The target is G:T/U-mismatch repair DNA glycosylase from Mucilaginibacter, possibly just one domain of it.

Target sequence: MNPIHTPRPTIEWKAQLDDGSDFYTEEAIAESDKLIDNYLSALQVATNEYAMWKAIETAVKAFDQLNMDHDYFIETTEREDLAAYIQKAAEAAGLFYDGDVTEEWREEW

Starting antibody Fv, numbered sequentially along each chain: VH: EVQLQQSGAELVKPGASVKLSCTASGFTFDMNYIHWVKQRPEKGLEWIGRINLSRGRTKYDPKFQDKATITADTSSNTAYLQLSSLTSEDTAVYYCAGLLEDFFGYWGQGTTLTVSS VL: DIQMTQSPASLSASVGETVTITCRASGNGPPFVAWYQQKQGKSPQLLVYNTDELADGVPSRFSGSGSGTQYSLKINSLQPEDFGSYYCQHGFLKPRTFGGGTKLEIK

This is the structural model for those sequences.
């Protein structure tokens, strides 16, 4: 798996929280980081494109539940940054798709 | 066991609208989506779109975006396909389908729609 | 968009023969192909999913294969109950495209 050069969106979210934003919480950020860790781990062990797509599906559905659990804090900016990160990580694993890799399963973010 | 039961055959005039139904029974946690597929003898099978039964969100093939509206009633596990501004091109059998292993493993019996003046 | 070109459009064969139906994807896309059988007057039924996995209850004389842009369904030792139409399908992602179908008739 090639290195991922795009930083996680949670880095910026944490910076805003530390600067006094009440839009994020420590819990939402920590849970988002856990979901990202799980996603990257699934990509690292994926042996084919099907496994990479299942990793994407799992991550997108997990973020649906996380957004519901945390007052729908994932709005336009967060959504764009998260979707871009998920796609960049998939590209680093060798999966390329012309389109938004998250759209099919994204229900709540 | 999962079963998909569709509404009965329809005979309608051009320009009208029709609403077809598909009720899922024996639902499992894995069956969140109902898909709709059109079949004309000379055109084979065409995917129309799908709905998430529990959340109500839809996705469509662009070809059907202005023709079809998919809705659901989660309390009855029923999905609906509404077709508008009917023409002879809409004469077909319409199937609903559910996923098994990410592919269409469950199919309704089909609803024949005939659009005739 | 991915187009699935299925061939042949019709096929006549005798009981006991081995037949192969093919599907070609028009471009790059996820390599998730399914095969369906449809007997006249009935709904389609899933035979093969994820390119080469047999659905439950499907006889082992059916097999799927393929990669990239080329996919096949093979039926060994054709039986009378195998007549009908066969369709390939690209994936669970957009575009969800079916092949044009193959009508299998007994000779």
């Amino acid at each position: 798996m090639n290195p991922i050069h795009t930083p996680r969106p949670t880095i910026e979210w944490k910076a805003q929280l530390d600067d006094g934003s009440d839009f994020y919480t420590e819990e939402a950020i920590a849970e988002s980081d856990k979901l990202i860790d799980n996603y990257l781990s699934a990509l690292q062990v994926a042996t084919n494109e099907y496994a990479m797509w299942k990793a994407i599906e799992t991550a997108v559905k997990a973020f649906d539940q996380l957004n519901m659990d945390h007052d729908y804090f994932i709005e336009t900016t967060e959504r764009e940054d998260l979707a871009a990160y998920i796609q960049k990580a998939a590209e680093a694993a060798g999966l390329f798709y012309d389109g938004d890799v998250t759209e099919e399963w994204r229900e709540e973010w | 066991e999962v079963q998909l039961q569709q509404s009965g055959a329809e005979l309608v005039k051009p320009g009208a609208s029709v609403k077809l139904s598909c009720t899922a029974s024996g639902f499992t946690f894995d069956m969140n989506y109902i898909h709709w597929v059109k079949q004309r003898p000379e055109k084979g099978l065409e995917w129309i779109g799908r709905i998430n039964l529990s959340r109500g969100r839809t996705k469509y093939d662009p070809k059907f975006q202005d023709k079809a509206t998919i809705t659901a009633d989660t309390s009855s596990n029923t999905a609906y396909l509404q077709l508008s501004s009917l023409t002879s091109e809409d004469t077909a059998v319409y199937y609903c389908a559910g996923l098994l292993e990410d592919f269409f493993g469950y199919w309704g019996q089909g609803t024949t729609l005939t659009v005739s003046s | 968009d991915i187009q699935m070109t299925q061939s042949p459009a019709s096929l006549s064969a005798s009981v006991g023969e081995t037949v192969t139906i093919t599907c070609r994807a028009s471009g790059n896309g996820p390599p998730f192909v399914a095969w369906y059988q449809q007997k006249q007057g009935k709904s389609p039924q899933l035979l093969v999913y994820n390119t080469d996995e047999l659905a439950d209850g499907v006889p082992s004389r059916f097999s799927g294969s393929g990669s990239g842009t080329q996919y096949s369904l093979k039926i060994n030792s054709l039986q009378p109950e195998d007549f009908g139409s066969y369709y390939c399908q690209h994936g669970f992602l957009k575009p969800r495209t079916f092949g044009g179908g193959t009508k299998l008739e007994i000779k």

All structures and effects on binding here are computed estimates, untested by experiment.

If heavy-chain Y33V/R57K/K59N with light-chain F92H were built, would it beat the starting design? Probably not; it is predicted to fall short. Heavy-chain R57 held target E107 and E108, and heavy-chain K59 hydrogen-bonded to the target E103 backbone, but neither replacement keeps a steady contact. Heavy-chain V33 packs against target E107, while light-chain H92 trades target Y50 for E104. The pose also shifts, and no single mutation can be blamed.

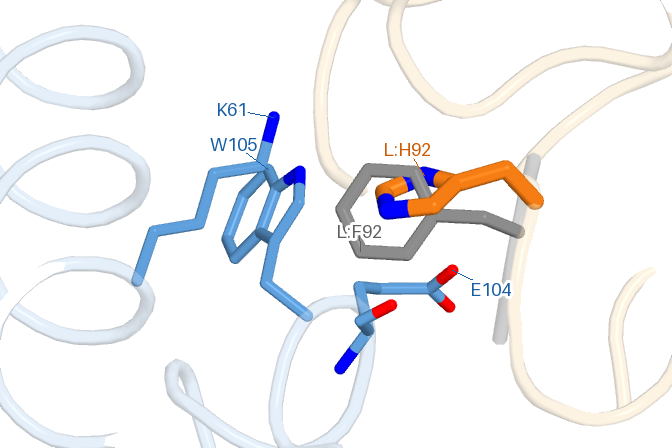
Light-chain F92H near target K61, E104 and W105, with the old binder laid onto the new pose (old side chain gray, new orange, target blue). Throughout, dashed lines are the polar contacts of just the one model drawn; the text counts only contacts that most of the models share.

Does heavy-chain N52L/R57K enhance binding? No, it is predicted to reduce it. Heavy-chain N52 hydrogen-bonded to target E107, which a leucine side chain cannot do, and L52 loses touch. Heavy-chain K57 keeps arginine's bonds to the target E107 backbone and E108 but no longer packs against E107. Either loss could matter, and the starting design remains the incumbent.

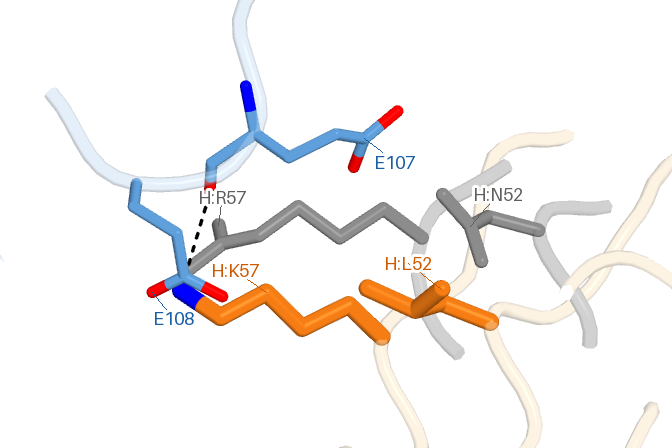
Heavy-chain N52L/R57K beside target E107 and E108.

Should I expect heavy-chain D102K with light-chain F92M to boost binding? No, expect a steep decline. Heavy-chain D102 hydrogen-bonded to target Y50 and formed a salt bridge with K54, while light-chain F92 rested against target Y50 and W105. The variant cannot be placed reliably, so its contacts offer no explanation.

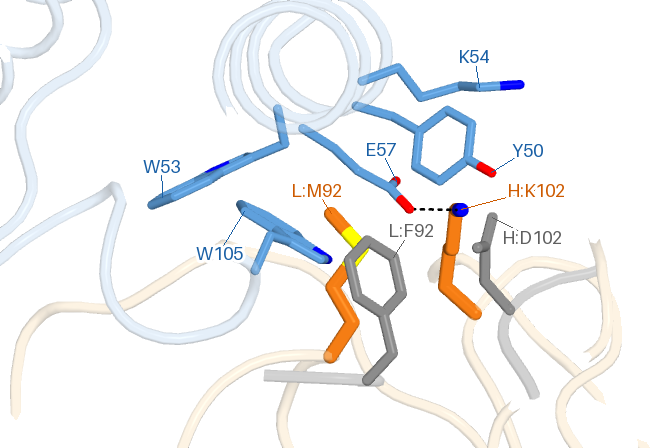
Heavy-chain D102K and light-chain F92M with target Y50, W53, K54, E57 and W105.

How does heavy-chain F29S/M31D alter the interaction? The modeled interaction is enhanced, and this variant becomes the incumbent. Neither original residue had a steady hold on the target. Heavy-chain S29 still has none, but D31 now forms a salt bridge with target K61. That charge pairing is a plausible cause, although the mutations are not tried separately.

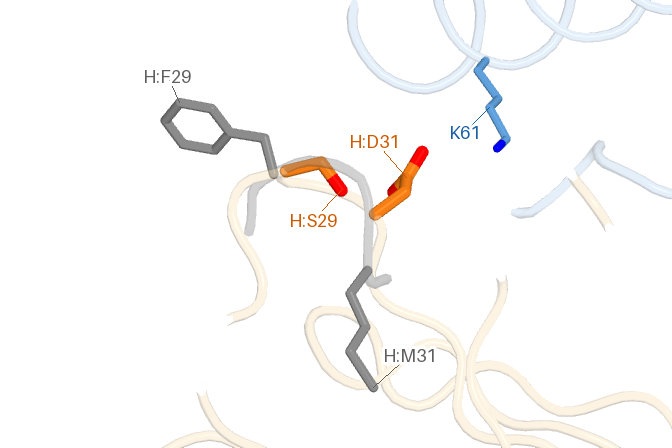
Heavy-chain F29S/M31D and target K61, with the old binder laid onto the new pose.

Would ordering light-chain F92W give me a better binder? No, the prediction is a worse one. In the incumbent, light-chain F92 lies against target Y50, W53, K54 and W105. Tryptophan keeps the aromatic neighbors but loses K54, suggesting that its larger ring fits this site less well.

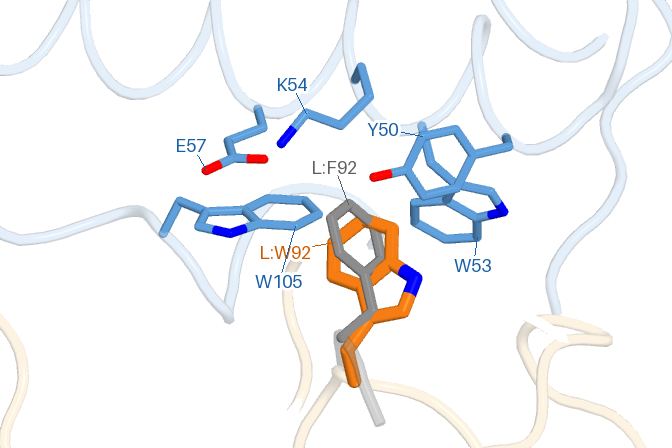
Light-chain F92W among target Y50, W53, K54, E57 and W105.

Would a variant with heavy-chain Y33R and light-chain F92L outdo the incumbent? Probably not; it is predicted to fall far short. Heavy-chain Y33 packed against and hydrogen-bonded to target K61. Arginine gains a salt bridge with target E107 but brings positive charge close to K61. Light-chain L92 only grazes target E104 and W105, giving up phenylalanine's aromatic packing. Both changes could contribute.

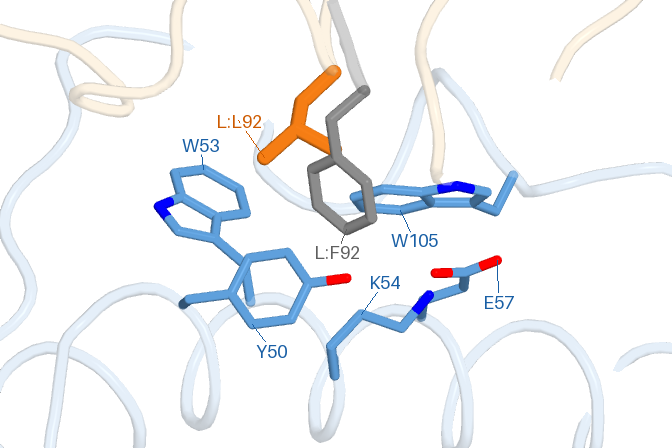
Light-chain F92L with target Y50, W53, K54, E57 and W105.

Does light-chain K94P improve binding? Yes, it is predicted to, and it is carried forward. Light-chain K94 hydrogen-bonded to target E104 through its backbone, whereas proline simply packs against E104. Elsewhere, heavy-chain R55 takes over the salt bridge to target E108 from heavy-chain R57, which gains a bond to the target R106 backbone. These exchanges do not clearly explain the gain.

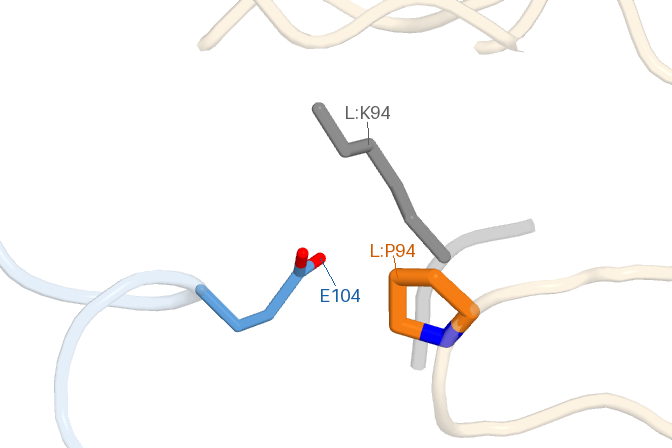
Light-chain K94P beside target E104.

On this incumbent, should I expect a boost from heavy-chain D102K with light-chain F92M? No, expect a large decline. Heavy-chain K102 forms a salt bridge with target E57 but gives up aspartate's bonds to target Y50 and K54. Light-chain M92 retains only W53 of the target residues that phenylalanine covered. The new charge pair apparently cannot offset these losses.

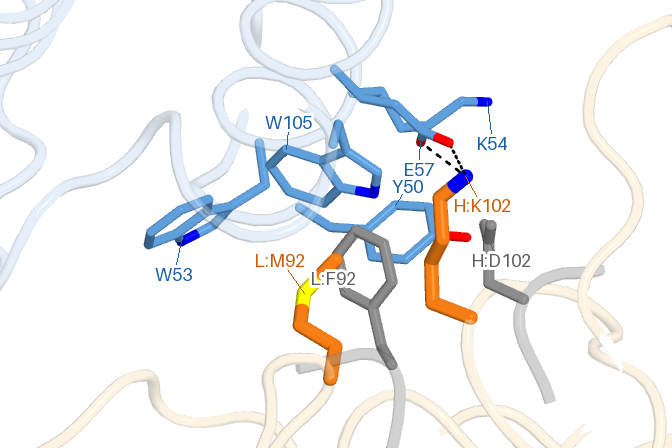
Heavy-chain D102K and light-chain F92M near target Y50, W53, K54, E57 and W105.

What does heavy-chain D102E do to the interaction? The computed interaction is diminished. Glutamate keeps the salt bridge with target K54 and, like aspartate, sits near the negative charge of target E57. It loses the hydrogen bond to target Y50 and the packing against K54, perhaps because the longer side chain positions its carboxylate differently.

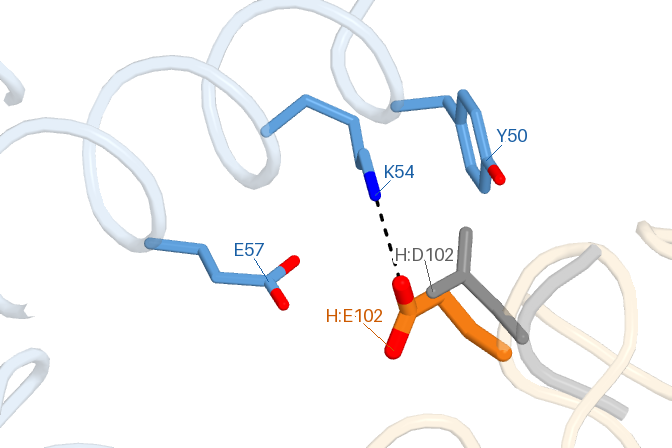
Heavy-chain D102E beside target Y50, K54 and E57.

Would ordering heavy-chain D102K alone give me a better binder? No, it is predicted to be much worse. Lysine pairs with target E57, but it approaches the positive charge of target K61 and loses contact with Y50 and K54. Light-chain F92 also comes away from target K54. In this setting, keeping hold of Y50 and K54 seems to matter more than matching the charge of E57.

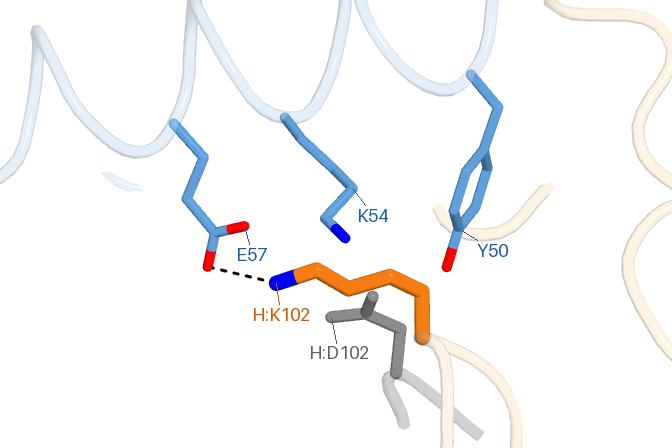
Heavy-chain D102K with target Y50, K54 and E57.

If heavy-chain R55S/T58A/D102K with light-chain P31V were built, would it beat the incumbent? Most likely yes, by prediction, and all four mutations are carried forward. Heavy-chain K102 again pairs with target E57 near K61, but now also packs against Y50 and K54, while the heavy-chain E101 backbone hydrogen-bonds to target Y50. Heavy-chain S55 hydrogen-bonds to target E107, and the salt bridge to target E108 passes from the departed R55 back to heavy-chain R57.

Heavy-chain position 58 and light-chain position 31 make no steady contact before or after. The accompanying mutations may let lysine settle into a better fit, but none can be credited individually.

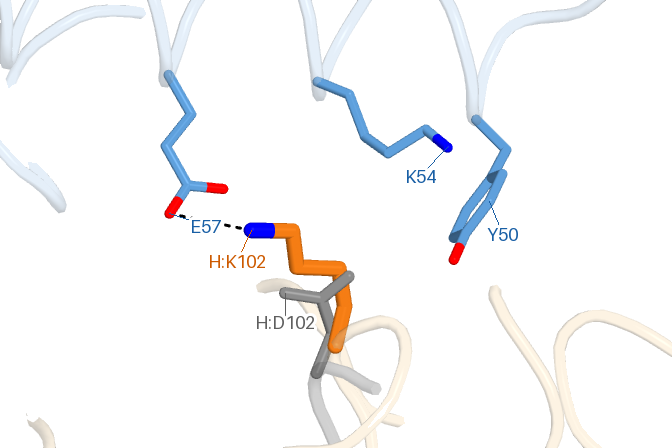
Heavy-chain D102K beside target Y50, K54 and E57.

Does light-chain P94S enhance binding? Yes, the models predict that it does, making this the incumbent. Proline only packed against target E104, whereas serine hydrogen-bonds to it through both backbone and side chain. The hydroxyl, which both lysine and proline lack, plausibly helps. The gain comes despite lost salt bridges from light-chain R96 to target E104 and from heavy-chain R50 to target E107.

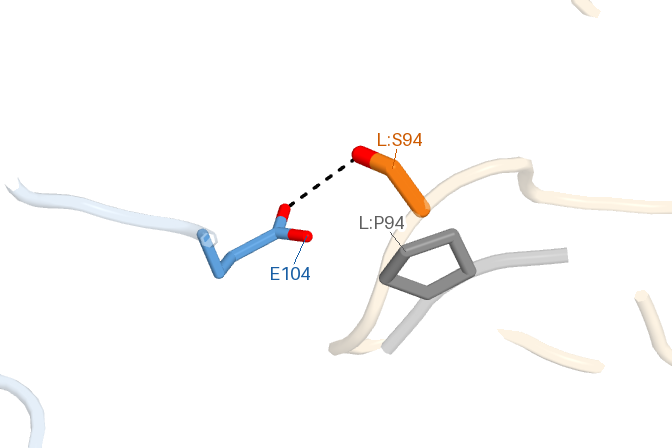
Light-chain P94S next to target E104.

Should I expect light-chain F32M to boost binding? No, expect a decline. Light-chain F32 spans target E49, Y50 and W53, while methionine touches only the aromatic residues. A flat ring probably covers this helical surface better than a flexible chain. Heavy-chain K59 also switches its salt bridge from target E104 to E103.

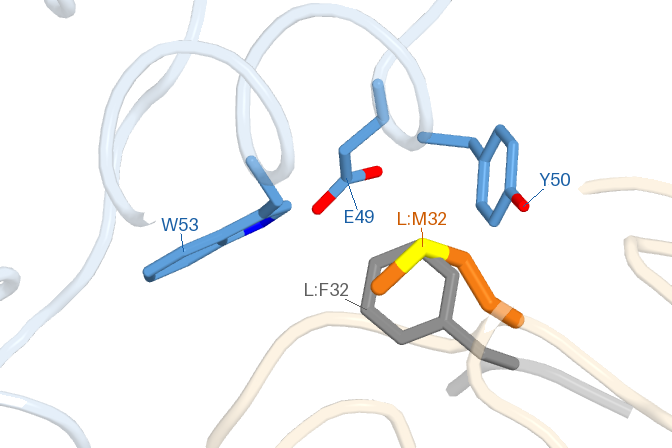
Light-chain F32M against target E49, Y50 and W53.

How does heavy-chain Y33Q/N52H/K59H with light-chain F92A change the interaction? It is predicted to be greatly diminished. Heavy-chain Y33, N52 and K59 bonded to target K61, E107 and E104, respectively, and light-chain F92 packed against the target's aromatic patch. No trustworthy pose emerges once they are all replaced, so the loss cannot be traced to any one of them.

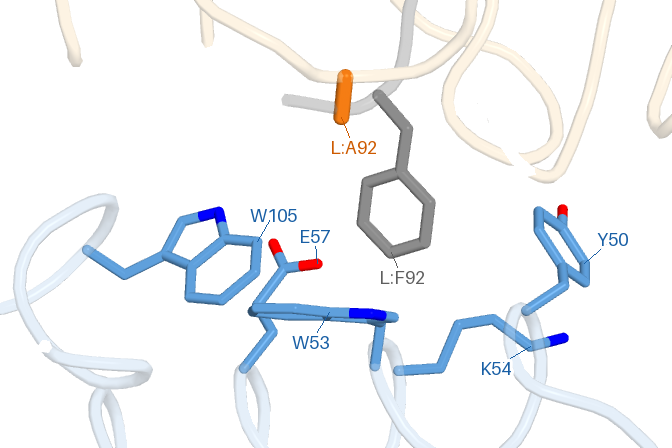
Light-chain F92A with target Y50, W53, K54, E57 and W105, the variant laid onto the earlier design's pose.

Would ordering heavy-chain K59N get me a better binder? No, the prediction is a worse one. Heavy-chain K59 forms a salt bridge with target E104 and hydrogen-bonds to its backbone. Asparagine makes no lasting contact, probably because it is shorter and uncharged. Light-chain R96 regains its salt bridge to target E104, but the incumbent stays ahead.

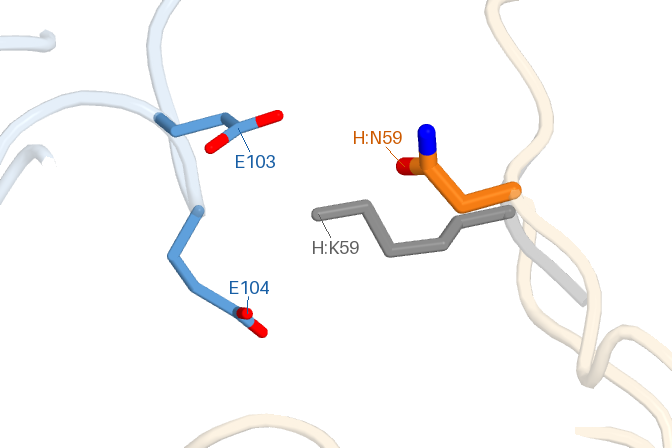
Heavy-chain K59N near target E103 and E104.

The best design overall carries heavy-chain F29S/M31D/R55S/T58A/D102K and light-chain P31V/K94S. It has a confidently modeled interface and is predicted to bind far better than the start.

Final sequence: VH: EVQLQQSGAELVKPGASVKLSCTASGFTSDDNYIHWVKQRPEKGLEWIGRINLSSGRAKYDPKFQDKATITADTSSNTAYLQLSSLTSEDTAVYYCAGLLEKFFGYWGQGTTLTVSS VL: DIQMTQSPASLSASVGETVTITCRASGNGPVFVAWYQQKQGKSPQLLVYNTDELADGVPSRFSGSGSGTQYSLKINSLQPEDFGSYYCQHGFLSPRTFGGGTKLEIK

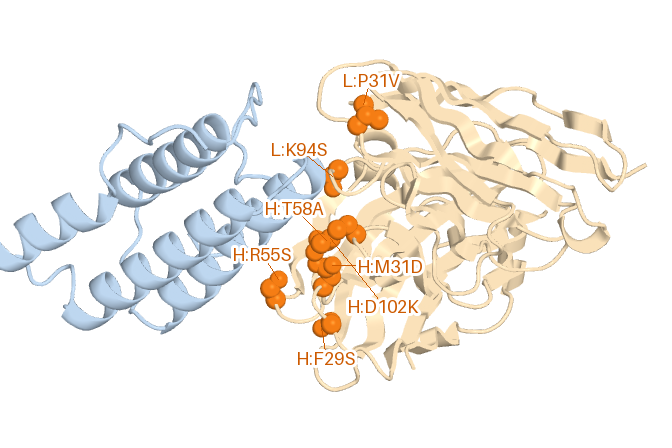
The whole final complex, with the target pale blue, the binder pale orange and side chains that differ from the start as orange spheres.

What does this target want from a binder? The predictions favor aromatic packing against its Y50, W53 and W105, supplied by light-chain F32 and F92 with help from P30 and L93. Methionine at light-chain 32 and tryptophan at 92 each do worse than phenylalanine.

Along the target's acidic loop, the models favor positive charges and hydrogen-bond donors. Heavy-chain R50 and K59 and light-chain S94 engage target E104, while heavy-chain N52, S55 and R57 hold target E107, with R57 also reaching E108. Avoid trading heavy-chain K59 for a short, neutral residue, and be wary of losing the polar side chain at heavy-chain 52.

The target's mixed charges at K54, E57 and K61 call for more care. Heavy-chain Y33 holds target K61 in the final model, where heavy-chain D31 no longer shows its salt bridge. At heavy-chain 102, the predictions favor a side chain that packs against both target Y50 and K54. Aspartate does so and outperforms glutamate, while lysine does so only alongside heavy-chain R55S/T58A and light-chain P31V, so avoid making that charge reversal alone.